Reading substitutions in a minibinder against a nucleotidyl transferase domain

The binder covers a patch of helices, strands and loops on a polymerase nucleotidyl transferase domain-containing protein. The surface is largely nonpolar, with a few acidic side chains among the leucines, phenylalanines and glycines. The structures here are computed rather than measured, so every effect on binding is a prediction.

Target sequence: MRPSEVLEKNREAIREATKRFNAANPRVFGSVARGEDRPDSDLDILVDALPGTTLFDLGGLLEELTDIMRGTEIHLLTPGDFPERVRVKVLQEAKPV

Starting minibinder, 88 residues: DISHLYRLIEEALRALKQAEETEPPDGIRNVVKYVIQRLKFLFEEYFDDDDEDEKSFRKMLEEAVEAQDEDDVKKIIEILENKLKKLQ

Folding the sequences together gives this model.
């Protein structure tokens, strides 16, 4: 099953988990956002950290997303994780969950 | 960019050391997993370097995570500390 199909089945669960772990604005980027994903592709998720969001929150969110979408490799990042030159490209291609 | 990488590693190291003092093992493991996937992703996708030191660093992190024992955090802290020394 392609990550784009896994995403479609789980959109509401992703939004709810994001909020529960003190983050916001879940988006996808990478091959899924470009419509280029394959069955072995990763699902690349971008969230905004809110004031007070910790690496514990993000670690917990990653764990829950991985459990929800078992069988698909999940990457979870924030805009601040990227060097500035790359961040603009990622934000431009990102699509709302 | 070396300064951005340094900042991410320093942030991770601080969080892991704090977690080791205050969190149960499952919470620490989640932080470790998050830190590792973030660094791995950035090296593979957006840090287009053929630097052998960066490849060796990533491999050491992956091996530390794959060792299935409670000392994973201590090994990862040591690996991160050594990388910081090498950067400056």
């Amino acid at each position: 099953m392609r990550p784009s199909e896994v995403l479609e089945k789980n959109r509401e669960a992703i939004r709810e988990a994001t909020k529960r772990f003190n983050a916001a604005n879940p988006r996808v980027f990478g091959s899924v956002a470009r419509g280029e994903d394959r069955p072995d592709s990763d699902l690349d998720i971008l969230v905004d950290a809110l004031p007070g969001t910790t690496l514990f929150d993000l670690g917990g969110l990653l764990e829950e997303l991985t459990d929800i979408m078992r069988g698909t490799e999940i990457h979870l990042l924030t805009p601040g994780d990227f060097p500035e030159r790359v961040r603009v490209k990622v934000l431009q291609e990102a699509k709302p969950v | 960019d070396i300064s951005h990488l340094y900042r991410l590693i320093e942030e991770a190291l601080r969080a892991l050391k704090q977690a080791e003092e205050t969190e149960p093992p499952d919470g620490i493991r989640n932080v470790v997993k998050y830190v590792i996937q973030r660094l791995k992703f950035l090296f593979e996708e957006y840090f287009d370097d053929d630097d052998e030191d960066e490849k060796s660093f990533r491999k050491m992190l992956e091996e530390a995570v794959e060792a299935q024992d409670e000392d994973d955090v201590k090994k990862i802290i040591e690996i991160l500390e050594n990388k910081l020394k090498k950067l400056q």

Each mutant is made from, and compared with, the best design so far, called the reference. All substitutions are in the binder, and the starting design is the first reference.

Problem. In the binder's second helix, Tyr34 packs against target Leu55, Leu58, Gly59, Leu62 and Leu76, and hydrogen-bonds to Asp81 and the Leu76 backbone. Binder Val35 grazes target Leu55, while binder Phe41 rests on target Phe29, Asp44, His75, Leu77 and Phe82. Are p.Tyr34Glu, p.Val35Tyr and p.Phe41Tyr together likely to strengthen binding?

Solution. No, they probably weaken it greatly, and the reference stays. The mutant cannot be placed on the target with confidence. A charge among leucines is a plausible cause, but the three effects cannot be separated.

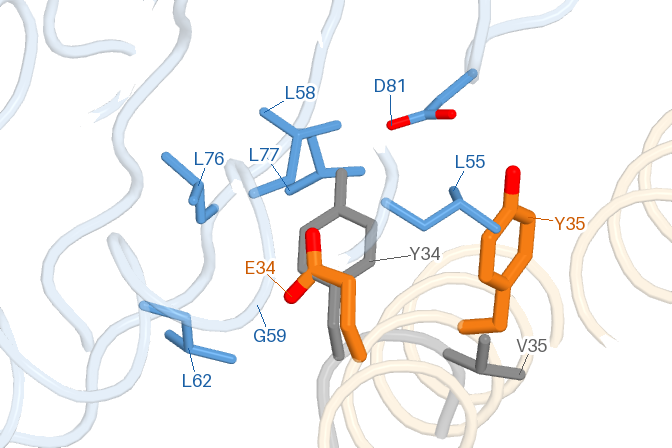
Substitutions p.Tyr34Glu and p.Val35Tyr near target Leu55, Leu62 and Leu76, with old side chains gray, new ones orange and target residues blue. Throughout, dashed lines are the polar contacts of just the one model drawn; the text goes by what most predictions agree on, which may be fewer bonds.

Problem. Binder Gln37, also in the second helix, touches target Leu62 and hydrogen-bonds to the Leu76 backbone. With p.Gln37Ala, would the binder hold on more firmly?

Solution. No, less firmly, the prediction says. Alanine only brushes target Leu62 and has no side-chain group for hydrogen bonding. Binder Tyr34 and Tyr46 also lose hydrogen bonds, and together these losses seem to outweigh a new one from binder Asn30 to target Glu63.

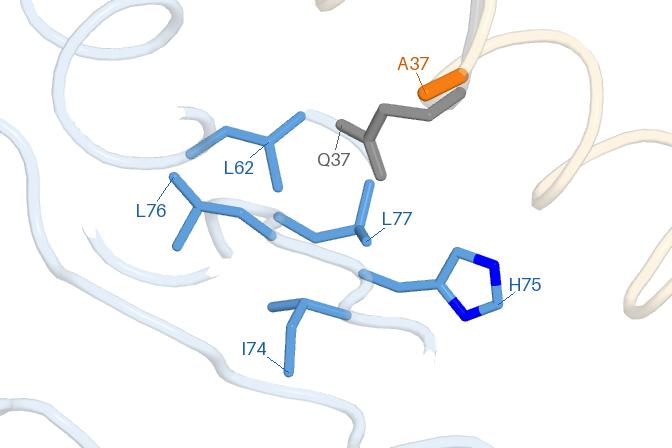
Substitution p.Gln37Ala near target Leu62 and Leu76.

Problem. Further along that helix, Leu42 packs against target Leu77, Asp81 and Phe82. Does p.Leu42Asn improve or worsen binding?

Solution. Neither; it looks neutral in the model and is not kept. Asparagine, close to leucine in size, gives up the packing but hydrogen-bonds to the target's Asp81 backbone, which may compensate.

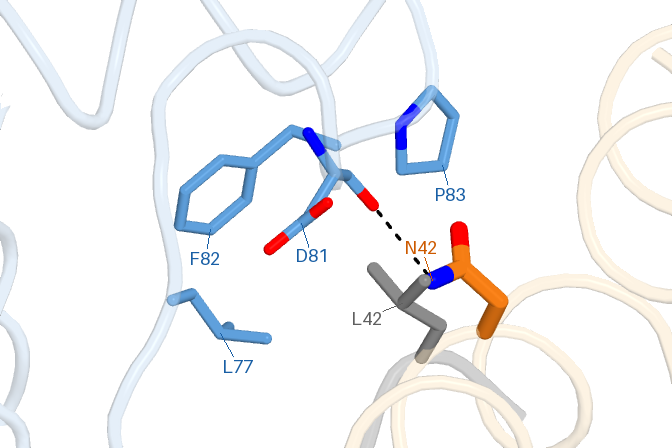
Substitution p.Leu42Asn near target Leu77, Asp81 and Phe82.

Problem. In the binder's first helix, His4 lies against target Asp81, Phe82 and Pro83, hydrogen-bonding to the Asp81 backbone, and Ala19 touches target Phe56. Second-helix Val31 contacts target Leu55 and Phe56. Are p.His4Phe, p.Ala19Gly and p.Val31Met together likely to strengthen binding?

Solution. Yes, the predicted gain is large, and this mutant becomes the reference. Phe4 and Met31 keep their predecessors' packing partners, though the hydrogen bond goes. Gly19 barely reaches target Phe56, which binder Leu16 now contacts. A more hydrophobic ring and a longer, flexible side chain may suit these nonpolar patches, but no single substitution can take the credit.

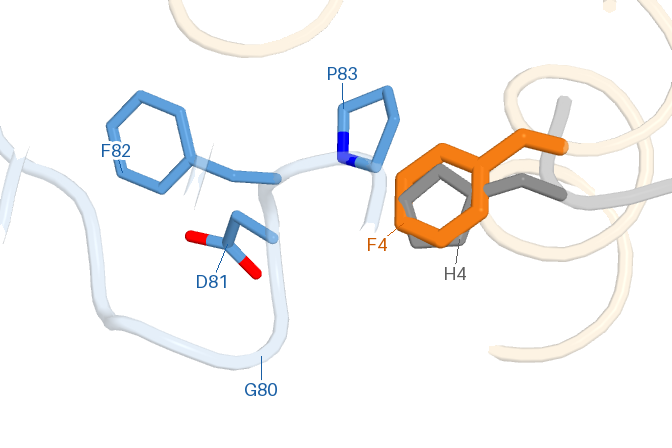
Substitution p.His4Phe near target Asp81, Phe82 and Pro83.

Problem. Binder Tyr34 still covers target Leu55, Leu58, Gly59, Leu62 and Leu76, and hydrogen-bonds to Asp81. Would p.Tyr34Pro give a firmer hold?

Solution. No, the expected hold is far weaker, and no reliable bound structure emerges. Proline removes the broad aromatic ring and lacks the backbone NH a helix needs, so it probably harms both the contact and the helix presenting it.

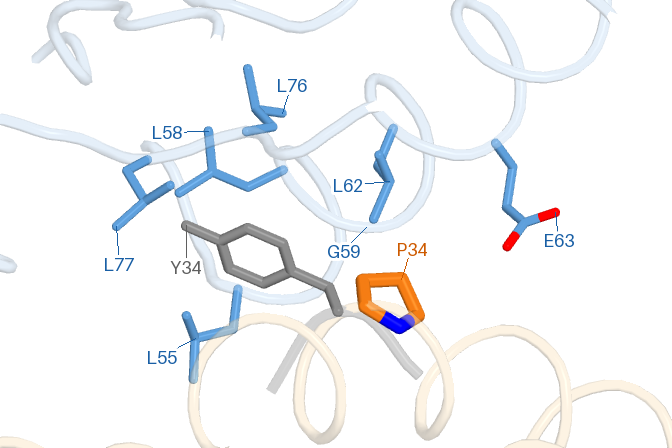
Substitution p.Tyr34Pro near target Leu58, Gly59, Leu62 and Leu76.

Problem. Binder Glu23, in the loop between the first two helices, leans on target Phe56, which second-helix Gly27 and Ile28 only skim. Do p.Glu23Asp, p.Gly27Ala and p.Ile28Val together improve or worsen binding?

Solution. They worsen predicted binding. Asp23 still packs on target Phe56, and Ala27 and Val28 remain at its fringe. With so little change, the contacts do not explain the loss.

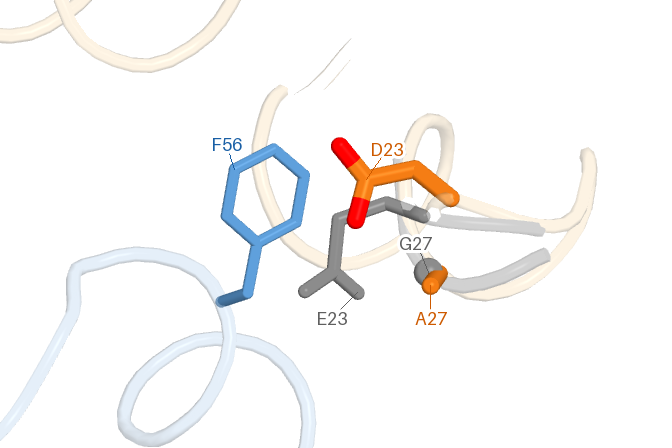
Substitutions p.Glu23Asp and p.Gly27Ala near target Phe56.

Problem. Consider binder Glu23 alone, with its contact to target Phe56. Is p.Glu23Gln likely to strengthen binding?

Solution. No, it is probably neutral, and Glu23 stays. Glutamine has nearly the same shape and makes the same contact, suggesting that the negative charge matters little here.

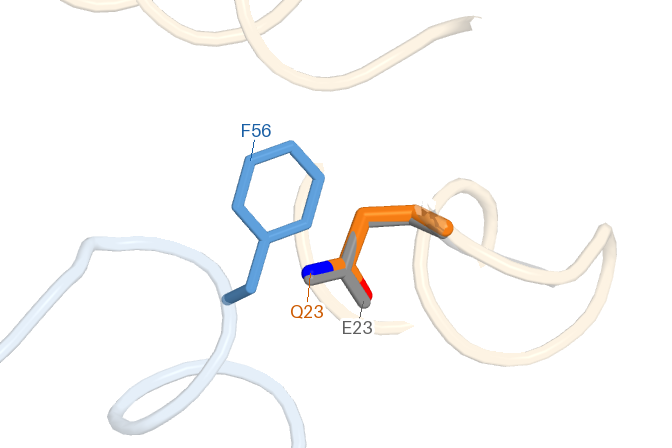
Substitution p.Glu23Gln near target Phe56.

Problem. First-helix Leu8 sits just within reach of target Asp81. Had the binder carried p.Leu8Arg, would it hold on more firmly?

Solution. No, about as firmly as before in the model, so the reference is unchanged. Arginine could in principle pair with the aspartate, but it forms no lasting contact with the target, and leucine apparently had little to lose.

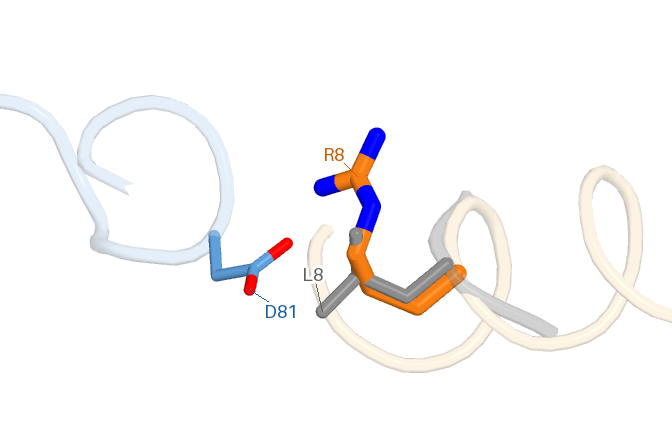
Substitution p.Leu8Arg near target Asp81.

Problem. Binder Phe4 packs on target Asp81, Phe82 and Pro83, first-helix Arg14 has no stable target contact, and binder Glu23 touches target Phe56. Do p.Phe4Pro, p.Arg14Glu and p.Glu23Gln together improve or worsen binding?

Solution. They worsen it sharply, by prediction. Pro4 loses hold of the target, Glu14 makes no contact, and Gln23 stays on target Phe56. Binder Leu42 also leaves target Phe82. Since p.Glu23Gln alone looks neutral, the missing ring is a natural suspect, although the charge reversal at position 14 may contribute.

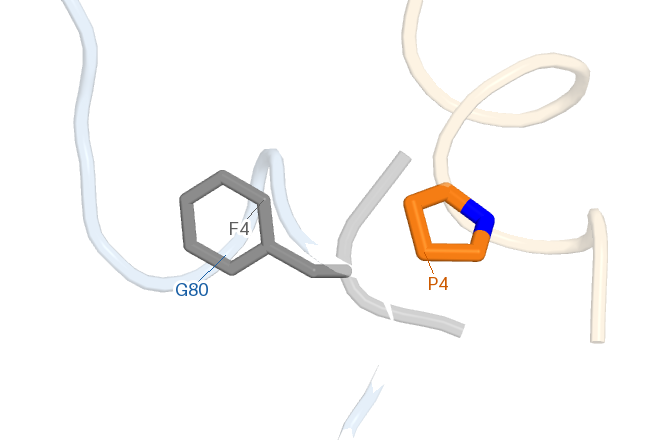
Substitution p.Phe4Pro near target Gly80, with the old binder laid onto the new pose.

Problem. Ile9, in the binder's first helix, makes no steady contact with the target. Is p.Ile9Val likely to strengthen binding?

Solution. Yes, likely, and this mutant becomes the reference, adding Val9 to Phe4, Gly19 and Met31. Valine also stays clear of the target, so contacts cannot account for the gain. A subtle change in the binder's own packing is one possibility.

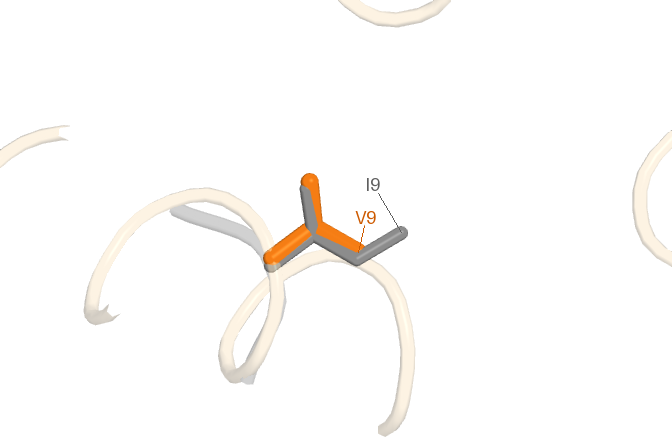
Substitution p.Ile9Val, with no target residue close enough to draw.

Problem. Asp26, near the start of the binder's second helix, has no lasting partner on the target. Would p.Asp26Arg make the hold firmer?

Solution. No, the computed hold is much weaker. Yet Arg26 forms a salt bridge with target Glu63, and binder Asn30 gains a hydrogen bond to the same residue, so the contacts leave the loss unexplained. Aspartate often stabilizes the beginning of a helix, and that role may matter more than an added ion pair.

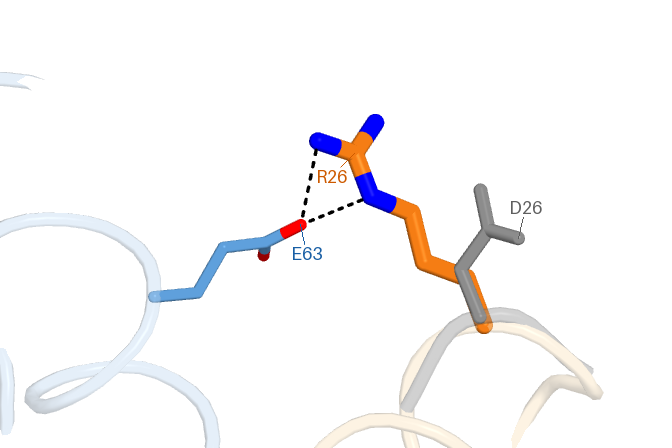
Substitution p.Asp26Arg near target Glu63.

Problem. Binder Leu42 continues to pack against target Leu77, Asp81 and Phe82. Does p.Leu42Gln improve or worsen binding?

Solution. It is predicted to worsen it greatly. Glutamine trades the packing for a hydrogen bond to the target's Asp81 backbone, and binder Tyr46 leaves target Phe82. Asparagine makes the same trade without apparent cost, so polarity alone is an unlikely explanation. Glutamine's extra length may fit poorly, though asparagine was tried in an earlier reference.

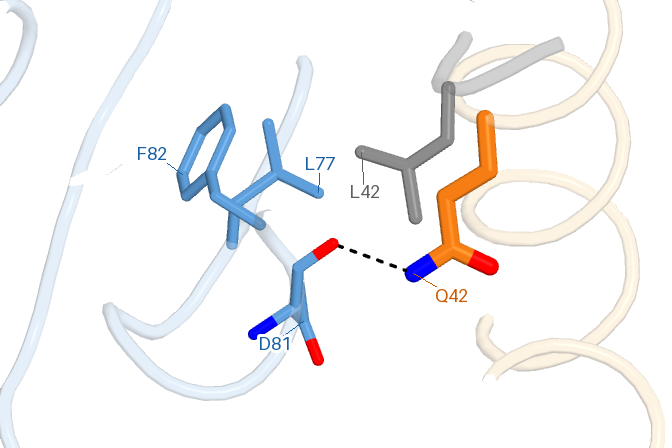
Substitution p.Leu42Gln near target Leu77, Asp81 and Phe82.

Problem. In the second helix, Gln37 now only grazes target Leu62 and Ile74, Leu42 contacts target Leu77, Asp81 and Phe82, and Tyr46 rests on target Phe82 and Val86. Are p.Gln37Trp, p.Leu42Phe and p.Tyr46Gln together likely to strengthen binding?

Solution. No, they probably weaken it a great deal. Trp37 reaches target His75, but Phe42 keeps only target Asp81, and Gln46 scarcely meets target Pro83. Thinner coverage around target Phe82 may be responsible, though the blame cannot be divided.

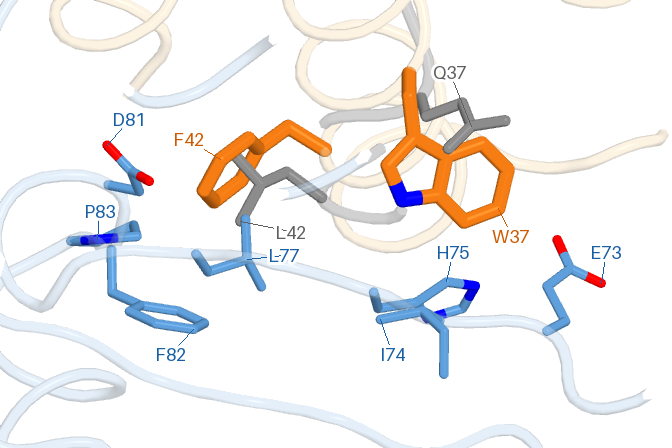
Substitutions p.Leu42Phe and p.Gln37Trp near target His75, Leu77, Asp81 and Phe82.

Problem. Binder Phe41 spans target Phe29, His75 and Leu77, where loop and strand residues meet. With p.Phe41Ile, would the binder hold on more firmly?

Solution. No, far less firmly, according to the model. Isoleucine retains only target His75, and binder Tyr46 shifts from target Phe82 to Pro83. Being hydrophobic is apparently not enough, as the shorter, branched side chain lacks the ring's reach.

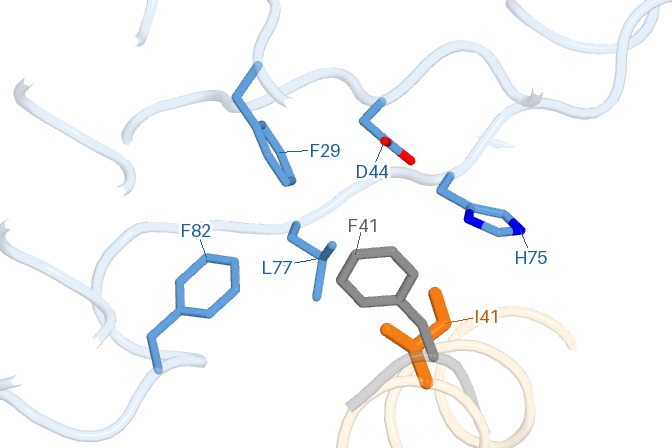
Substitution p.Phe41Ile near target Phe29, His75 and Leu77.

Problem. Binder Phe4 covers target Asp81, Phe82 and Pro83, first-helix Glu11 touches target Leu55, and binder Tyr34 lies over target Leu58, Gly59, Leu62 and Leu76. Do p.Phe4Gln, p.Glu11Asp and p.Tyr34Ile together improve or worsen binding?

Solution. Predicted binding is much worse. Gln4 replaces packing with hydrogen bonds to the backbone of target Gly80 and Phe82, Asp11 hardly reaches target Leu55, and Ile34 keeps only target Gly59 and Leu76. All three give up packing, so the cost may be shared.

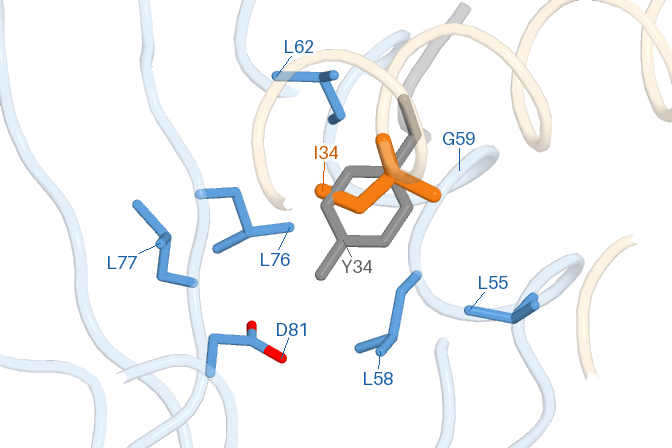
Substitution p.Tyr34Ile near target Leu58, Gly59, Leu62 and Leu76.

Problem. Return to binder Leu42, set against target Leu77, Asp81 and Phe82. Is p.Leu42Met likely to strengthen binding?

Solution. No, a large weakening is expected. Methionine contacts only target Asp81, and binder Phe4 slips off target Asp81 and Phe82. Like glutamine, methionine is longer than leucine or asparagine, which supports the inference that this site prefers a compact side chain.

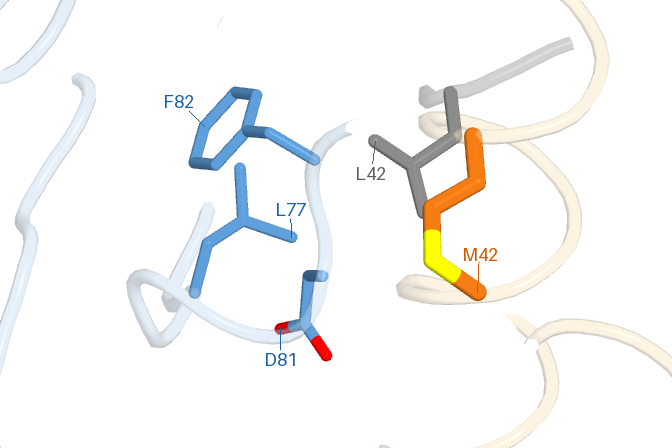
Substitution p.Leu42Met near target Leu77, Asp81 and Phe82.

Problem. Binder Phe4 sits on target Asp81, Phe82 and Pro83, and binder Tyr34 on target Leu58, Gly59, Leu62 and Leu76. Phe47, in the loop after the second helix, brushes target Pro83. Would p.Phe4Tyr, p.Tyr34Ile and p.Phe47Leu together give a firmer hold?

Solution. No, the modeled hold is far weaker. Tyr4 keeps only target Pro83, and Leu47 grazes target Arg85. Ile34 retains the tyrosine's partners, though presumably with less surface. Either the added hydroxyl at position 4 or the smaller residue at 34 could matter, and neither is tested alone.

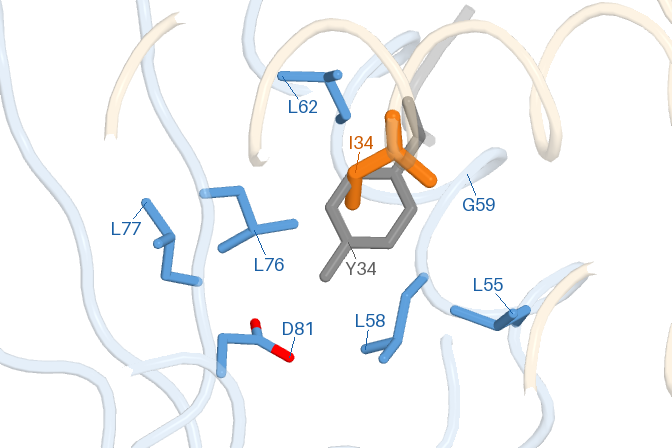
Substitution p.Tyr34Ile near target Leu55, Leu58, Gly59, Leu62 and Leu76.

Problem. Binder Tyr34 lays its ring across target Leu58, Gly59, Leu62 and Leu76. Does p.Tyr34Gln improve or worsen binding?

Solution. It worsens predicted binding, though less severely than proline does. Glutamine still packs on target Leu58, Gly59 and Leu62 and hydrogen-bonds to the Leu76 backbone. A slim polar side chain probably covers this leucine-rich surface less well than a flat ring.

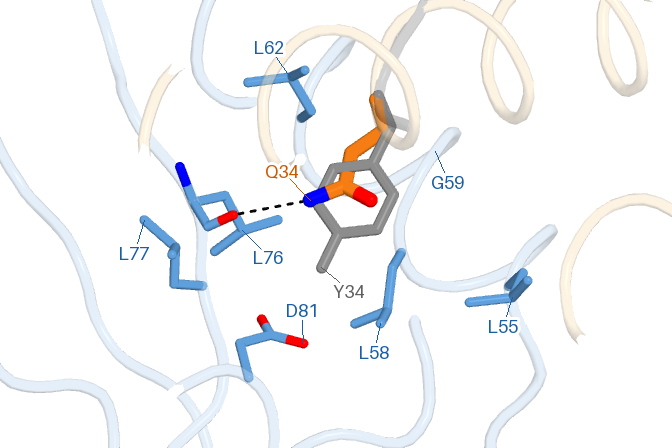
Substitution p.Tyr34Gln near target Leu58, Gly59, Leu62 and Leu76.

The best design overall carries p.His4Phe, p.Ile9Val, p.Ala19Gly and p.Val31Met. It is predicted to bind far better than the starting design, and its interface is modeled with confidence.

Final sequence: DISFLYRLVEEALRALKQGEETEPPDGIRNMVKYVIQRLKFLFEEYFDDDDEDEKSFRKMLEEAVEAQDEDDVKKIIEILENKLKKLQ

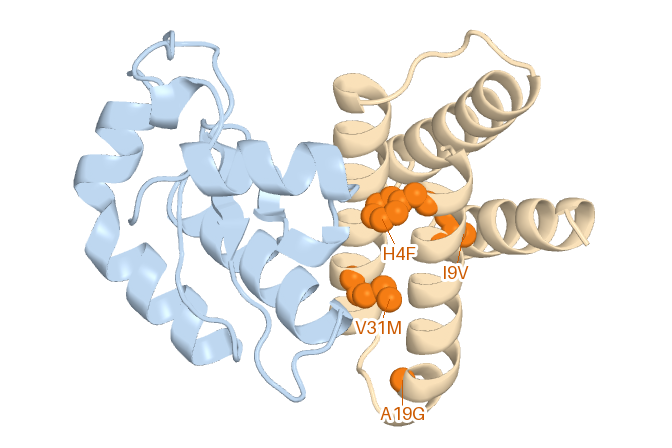
The final complex, with the target pale blue, the binder pale orange and side chains that differ from the start as orange spheres.

For this target, the predictions favor well-fitted nonpolar packing, mostly from the binder's second helix. They favor tyrosine at binder position 34, over target Gly59 and its surrounding leucines, and phenylalanine at 41, reaching target Phe29, His75 and Leu77. Position 42 suits compact leucine against target Leu77, Asp81 and Phe82, with asparagine tolerated in the starting design. Phe4 over target Asp81 to Pro83, and Met31 on target Leu55 and Phe56, are favored as part of a group with Gly19. Val9 appears to help from outside the interface.

Binder Tyr46 on target Phe82 and Val86, and the salt bridge from binder Arg38 to target Asp81, also support the modeled interface, though neither is tested alone. The predictions argue against losing the rings at binder positions 34 and 41, putting proline mid-helix, lengthening residue 42, trimming Gln37 to alanine or replacing Asp26 with arginine. In these models, a new hydrogen bond or salt bridge is no guarantee of a better binder.